# Fitting a minibinder to dihydrofolate reductase

How does a helix grip a surface where greasy side chains sit among charges, amides and exposed backbone? Covering the nonpolar parts usually helps, but any polar group buried along with them loses its water and needs a new partner. That is the problem at this site on bacterial dihydrofolate reductase.

The target's sequence is: MRVSLIAAMARNQVIGRNNQLPWRLPADLKHFKQLTMGKPLIMGRKTFESIGKPLPGRTNIVVTRDEDFAADGVIVVHTLNAALAEAEKHLDESEEAMVMGGANIYYQYLPRADRMYLTLVEVEVAGDAHFPVYVPDEWELTEATRHDPDDKNPYAYQFLVFDRVPT

The starting binder, 86 residues long, is: SEEIKRRKRAEMAEAAAKFDETEARFKASTDVDELYDLGDEGNTLLQAMYLNIVDEEGEEKVEIYFRRFNELVQTLTDAIEAAAQQ

The binder meets the target through its second and third helices. Each variant is made from the best design so far and compared with it. All structures and binding effects here come from computation rather than measurement.

## 1. Arg67→Lys/Glu81→Ser

On binder helix 3, Arg67 has no lasting partner, while Glu81 hydrogen-bonds to target Thr79 and Asn81. Say we build in Arg67→Lys/Glu81→Ser: gain, loss or no real change in predicted binding?

A large loss, with no reliable bound structure. Serine may be too short to keep glutamate's bonds, though the two changes cannot be judged separately.

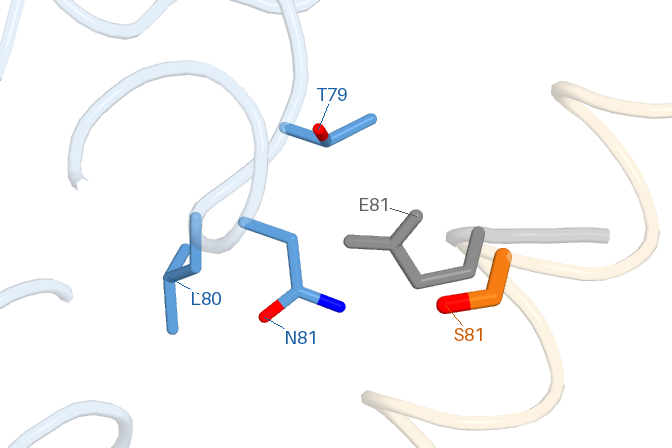
Glu81→Ser is overlaid on the earlier pose near target Thr79 and Asn81, with the old side chain gray, the new one orange and target residues blue. Throughout, dashed lines are the polar contacts of just the one model drawn; the discussion ignores those that don't recur across predictions.

## 2. Val32→Trp/Tyr50→Leu

On binder helix 2, Val32 rests against target Arg65, and Tyr50 against target Val133. If we introduce Val32→Trp/Tyr50→Leu, does predicted binding go down?

Yes, it drops sharply, and the binder's placement becomes uncertain. Tryptophan may be too bulky, leucine may be a poor substitute for a ring, or both.

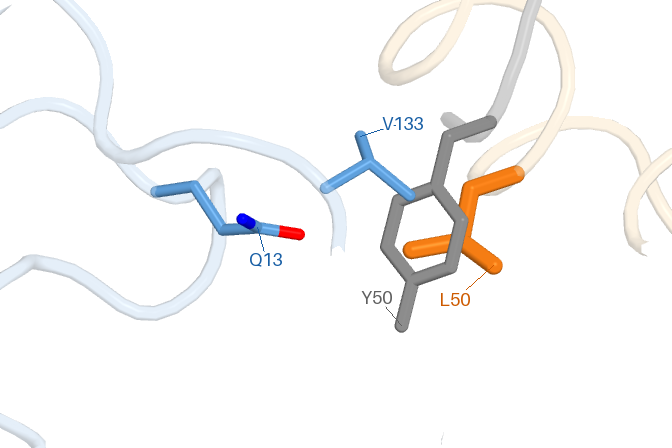
Tyr50→Leu is shown beside target Gln13 and Val133.

## 3. Phe66→Tyr

Binder Phe66, on helix 3, lies along target Val133, Tyr134 and Val135. With Phe66→Tyr, is the binder expected to become less sticky?

No, much stickier, and the change is kept. The ring still meets both valines, and its hydroxyl bonds to target Glu138. Binder Tyr50 also gains a bond to target Gln13. A polar tip plausibly suits this border between greasy and charged surface.

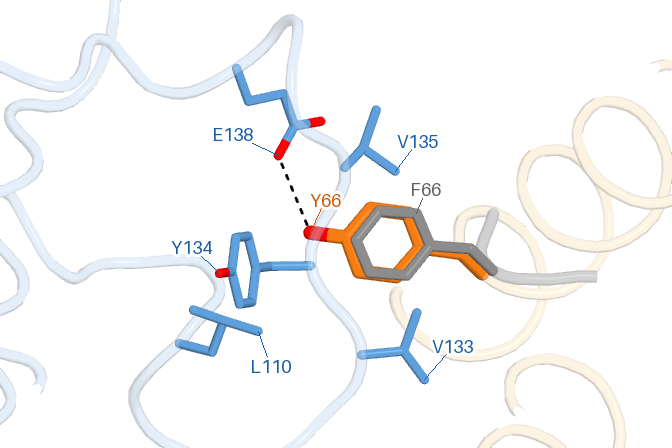
Phe66→Tyr is shown with target Val133, Tyr134, Val135 and Glu138.

## 4. Gln47→Val

In the best design so far, Gln47 on helix 2 leans on target His130. Does the Gln47→Val variant show enhanced predicted affinity?

Yes, greatly enhanced, so valine carries forward. It nestles against target Gln13, His130 and Val133, while binder Asn43 gains a bond to the backbone of that histidine. A compact nonpolar side chain probably lets the helix seat more snugly.

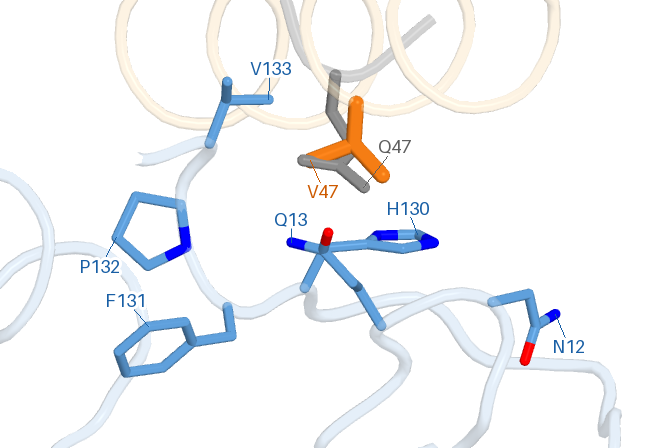
Gln47→Val appears among target Gln13, His130 and Val133.

## 5. Leu46→Arg/Tyr50→Phe

Binder Leu46 and Tyr50, on helix 2, both cover target Val133, and the tyrosine also meets target Gln13. Does Leu46→Arg/Tyr50→Phe bring a predicted gain, a loss or neither?

A large loss. Arginine bonds to the backbone of target Val133, but phenylalanine misses target Gln13, and binder Tyr66 slips off the valine. The cost could come from placing charge on a greasy patch or from removing the hydroxyl.

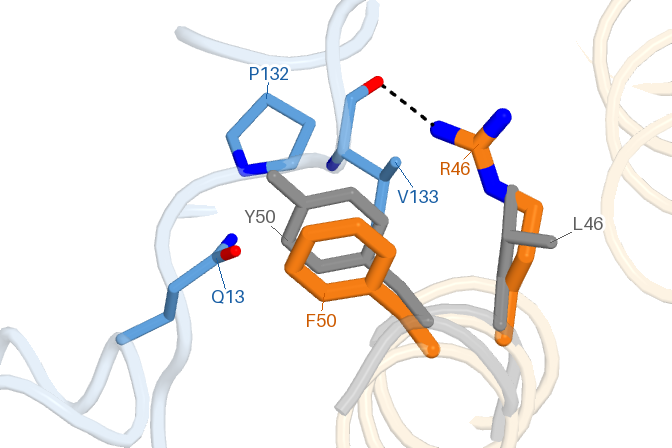
Leu46→Arg/Tyr50→Phe is shown with target Gln13, Pro132 and Val133.

## 6. Tyr36→Asn/Val73→Phe

Binder Tyr36 (helix 2) contacts target Arg65 and Asn104, while binder Val73 (helix 3) contacts target Tyr107 and Gln108. If we introduce Tyr36→Asn/Val73→Phe, does modelled binding fall?

Yes, steeply. Asparagine only grazes the target, phenylalanine keeps just target Tyr107, and binder Tyr66 loses target Val133 and Glu138. The larger ring may push helix 3 out of position, but neither change is tested alone.

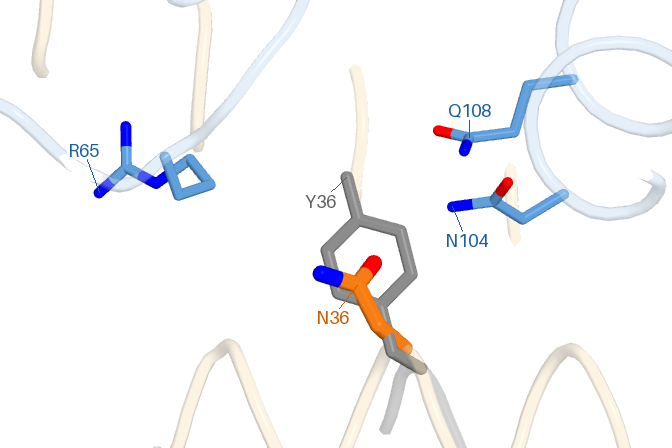
Tyr36→Asn is shown near target Arg65, Asn104 and Gln108.

## 7. Asn43→Glu/Glu81→Gln

Binder Asn43, on helix 2, sits against target Tyr107 and Pro132 and bonds to the backbone of target His130. Binder Glu81 holds target Thr79 and Asn81. Is Asn43→Glu/Glu81→Gln predicted to make the binder less sticky?

Yes, far less, and no dependable pose emerges. Glutamate lacks asparagine's hydrogen-bond donor, and glutamine removes the charge at position 81. Either could matter.

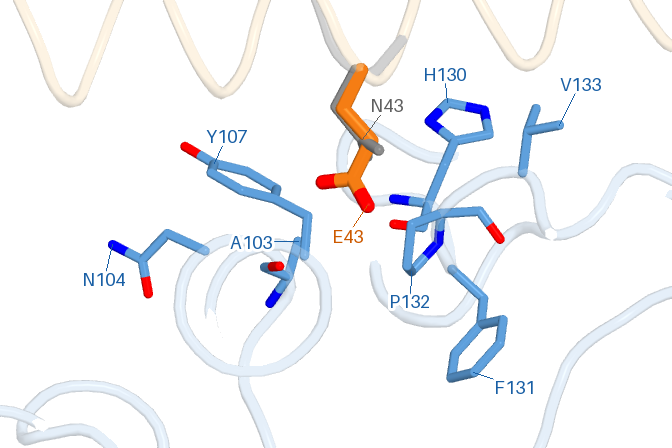
Asn43→Glu is overlaid on the earlier pose near target Tyr107, His130 and Pro132.

## 8. Asn43→Leu

Here only binder Asn43 changes, giving up the amide that reaches target His130. Does Asn43→Leu enhance computed affinity?

No, it is greatly diminished, and the binder cannot be placed with confidence. Leucine is similar in size, which suggests that this position needs a polar group to meet the target's backbone.

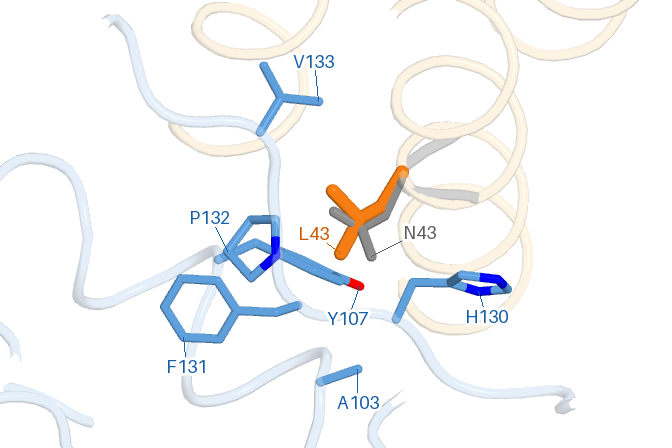
Asn43→Leu is overlaid on the earlier pose beside target Tyr107, His130 and Pro132.

## 9. Asn43→His

Say we put a polar ring in the same spot, against target Tyr107, His130 and Pro132. For Asn43→His, is the prediction gain, loss or no real change?

No real change, so asparagine stays. Histidine reproduces its packing and its backbone bond, probably because a ring nitrogen can donate a hydrogen bond much as the amide does.

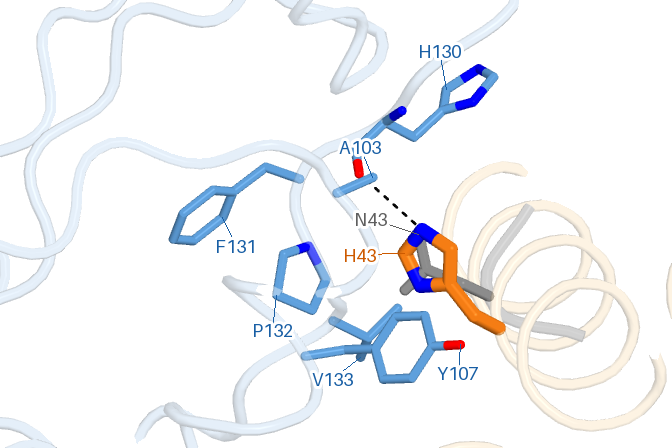
Asn43→His is shown with target Tyr107, His130 and Pro132.

## 10. Thr44→Glu

Next along helix 2, binder Thr44 hydrogen-bonds to the side chain of target His130. If we introduce Thr44→Glu, does predicted binding go down?

No, it goes up, and the change is kept. Glutamate lies against that histidine and bonds to both its side chain and its backbone. The extra reach likely allows this fuller grip.

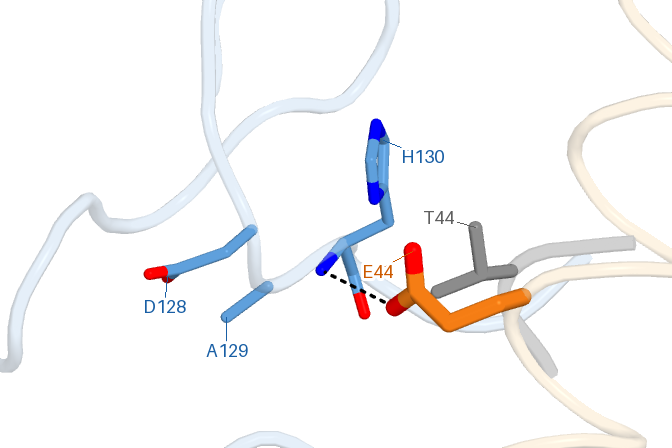
Thr44→Glu appears beside target Asp128, Ala129 and His130.

## 11. Val47→Tyr

Binder Val47 now fits against target His130 and Val133. With Val47→Tyr, does the modelled binder become less sticky?

Yes, much less. Tyrosine reaches the backbone of target Asn12, but binder Asn43 and Glu44 both lose their bonds to the backbone of target His130. The large ring seems to prop the helix away from its partners.

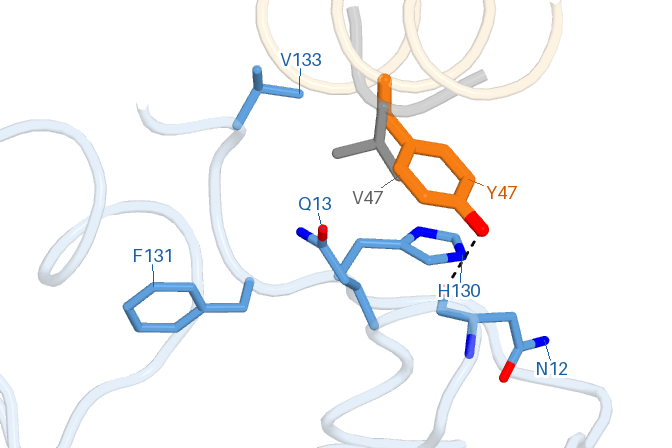
Val47→Tyr is shown among target Asn12, His130 and Val133.

## 12. Val62→Trp

Binder Val62, on helix 3, only brushes target Val133. Does Val62→Trp show higher predicted affinity than the best design so far?

No, far lower. Tryptophan covers target Val133 and Val135, but binder Leu46 loses target Val133 and binder Tyr50 loses target Gln13. It probably crowds out neighbours that are already well placed.

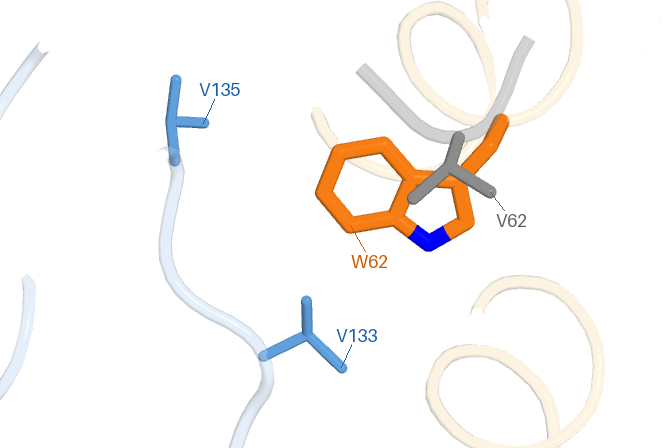
Val62→Trp is shown with target Val133 and Val135.

## 13. Tyr50→His

Binder Tyr50 spans target Gln13 and Val133. Say we make Tyr50→His: gain, loss or no real change in computed binding?

No real change, and tyrosine stays. Histidine keeps the valine contact and hydrogen-bonds to the glutamine, so either polar ring appears to serve.

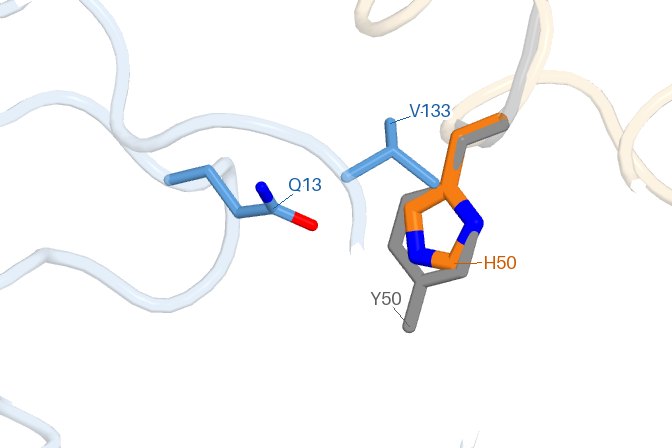
Tyr50→His appears beside target Gln13 and Val133.

## 14. Glu44→Leu

Binder Glu44 holds both the ring and the backbone of target His130. If we introduce Glu44→Leu, does predicted binding go down?

Yes, it drops. Leucine makes only glancing contact with the histidine, and its inability to form side-chain hydrogen bonds is the likely cost.

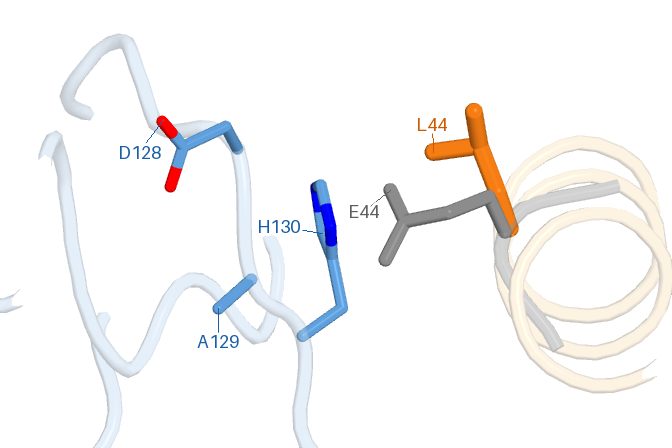
Glu44→Leu is shown near target Asp128, Ala129 and His130.

## 15. Tyr36→Ala/Asn70→Met

Binder Tyr36 rests on target Arg65 and Asn104, while binder Asn70, on helix 3, scarcely reaches target Pro111. Should we expect Tyr36→Ala/Asn70→Met to make the binder less sticky?

No, it is predicted to be stickier, and both changes carry forward. Alanine hardly meets the target, but methionine settles against the proline. Binder Glu63 and Ile80 pick up target Val135 and Arg65, respectively. Binder Tyr66 loses its bond to target Glu138, which therefore seems dispensable here. New nonpolar packing may outweigh the lost ring, though neither change can take sole credit.

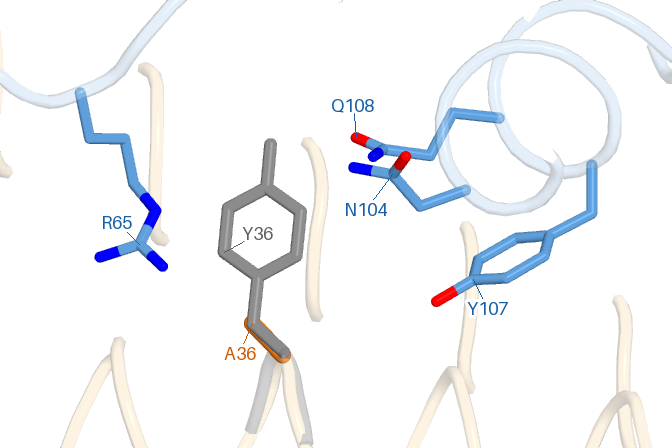
Tyr36→Ala is shown with target Arg65, Asn104 and Tyr107.

## 16. Tyr66→His/Thr77→Glu

On helix 3, binder Tyr66 covers target Val133 and Val135, while binder Thr77 skims target Leu80, Gln108 and Arg112. Does Tyr66→His/Thr77→Glu enhance predicted affinity?

No, it is greatly diminished, with no trustworthy pose to show why. Histidine may cover the valines poorly, or glutamate may fit badly at position 77.

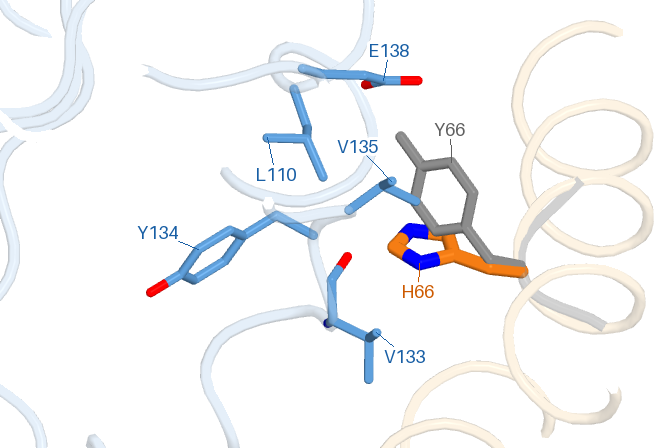
Tyr66→His is overlaid on the earlier pose near target Val133, Val135 and Glu138.

## 17. Val47→Gly

Say we remove the binder side chain that rests on target His130 and Val133. Does Val47→Gly give a modelled gain, a loss or neither?

A loss. Glycine retains only a faint contact with target Val133, although binder Tyr66 regains its bond to target Glu138. The change probably leaves a gap and may also loosen the helix.

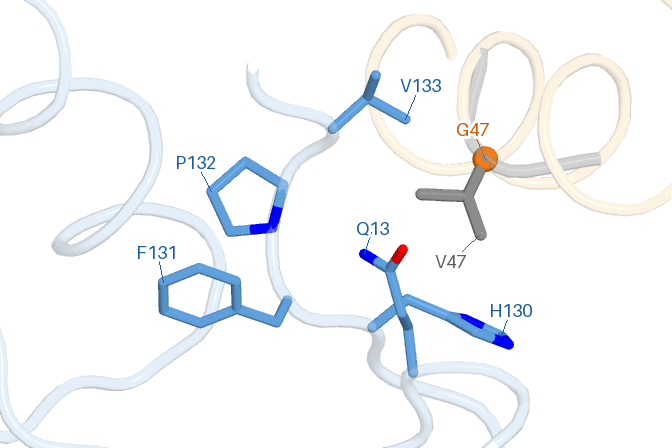
Val47→Gly is shown among target Gln13, His130 and Val133.

## 18. Asn43→Asp/Ala84→Ser

Binder Asn43 bonds to the backbone of target His130, and binder Ala84, near the end of helix 3, just grazes target Thr79. If we introduce Asn43→Asp/Ala84→Ser, does predicted binding fall?

Yes, sharply, and the bound arrangement is uncertain. Like glutamate and leucine, aspartate lacks a side-chain donor, which makes it the likelier cause, but serine cannot be ruled out.

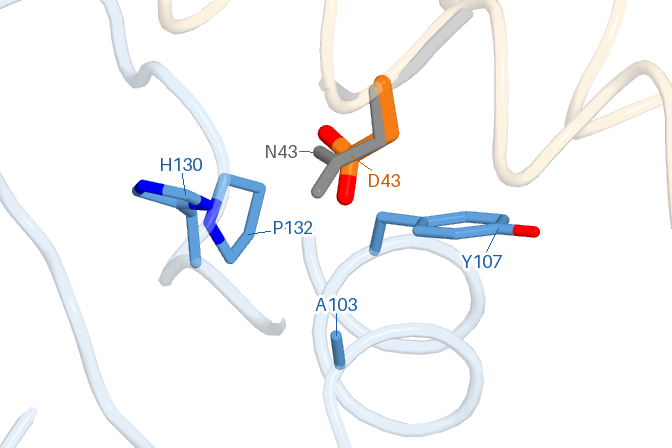
Asn43→Asp is overlaid on the earlier pose beside target Tyr107, His130 and Pro132.

## What this target wants

The best design overall is variant 15, which carries Tyr36→Ala/Thr44→Glu/Gln47→Val/Phe66→Tyr/Asn70→Met. It is predicted to bind far better than the start, with a confidently modelled interface.

Its sequence is: SEEIKRRKRAEMAEAAAKFDETEARFKASTDVDELADLGDEGNELLVAMYLNIVDEEGEEKVEIYYRRFMELVQTLTDAIEAAAQQ

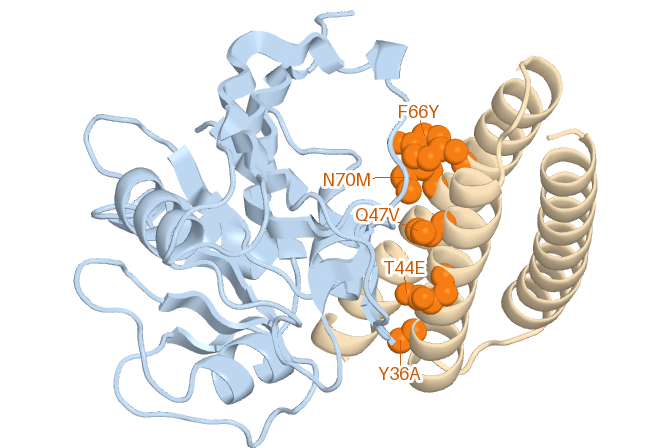
The final complex shows the target in pale blue and the binder in pale orange, with side chains that differ from the start as orange spheres.

The predictions favor polar partners for target His130: a hydrogen-bond donor such as asparagine or histidine at binder position 43, and an acceptor with glutamate's reach at 44. Around target Val133, they favor a compact valine at binder position 47, a polar ring at 50 and tyrosine at 66, with leucine retained at 46.

Other preferences are less certain because they rest on paired changes. Methionine at binder position 70 does well together with alanine at 36, while the variants that replace binder Val73 or Glu81 fare badly. Binder Asp33 forms a salt bridge with target Arg65, and binder Asp40 and Phe69 engage target Tyr107, but these positions are never varied.

The predictions argue against losing the donor at binder position 43, putting leucine at 44, emptying 47, or forcing a large ring into 47 or 62. On this surface, a new contact is seldom expected to pay if the side chain making it crowds out its neighbours.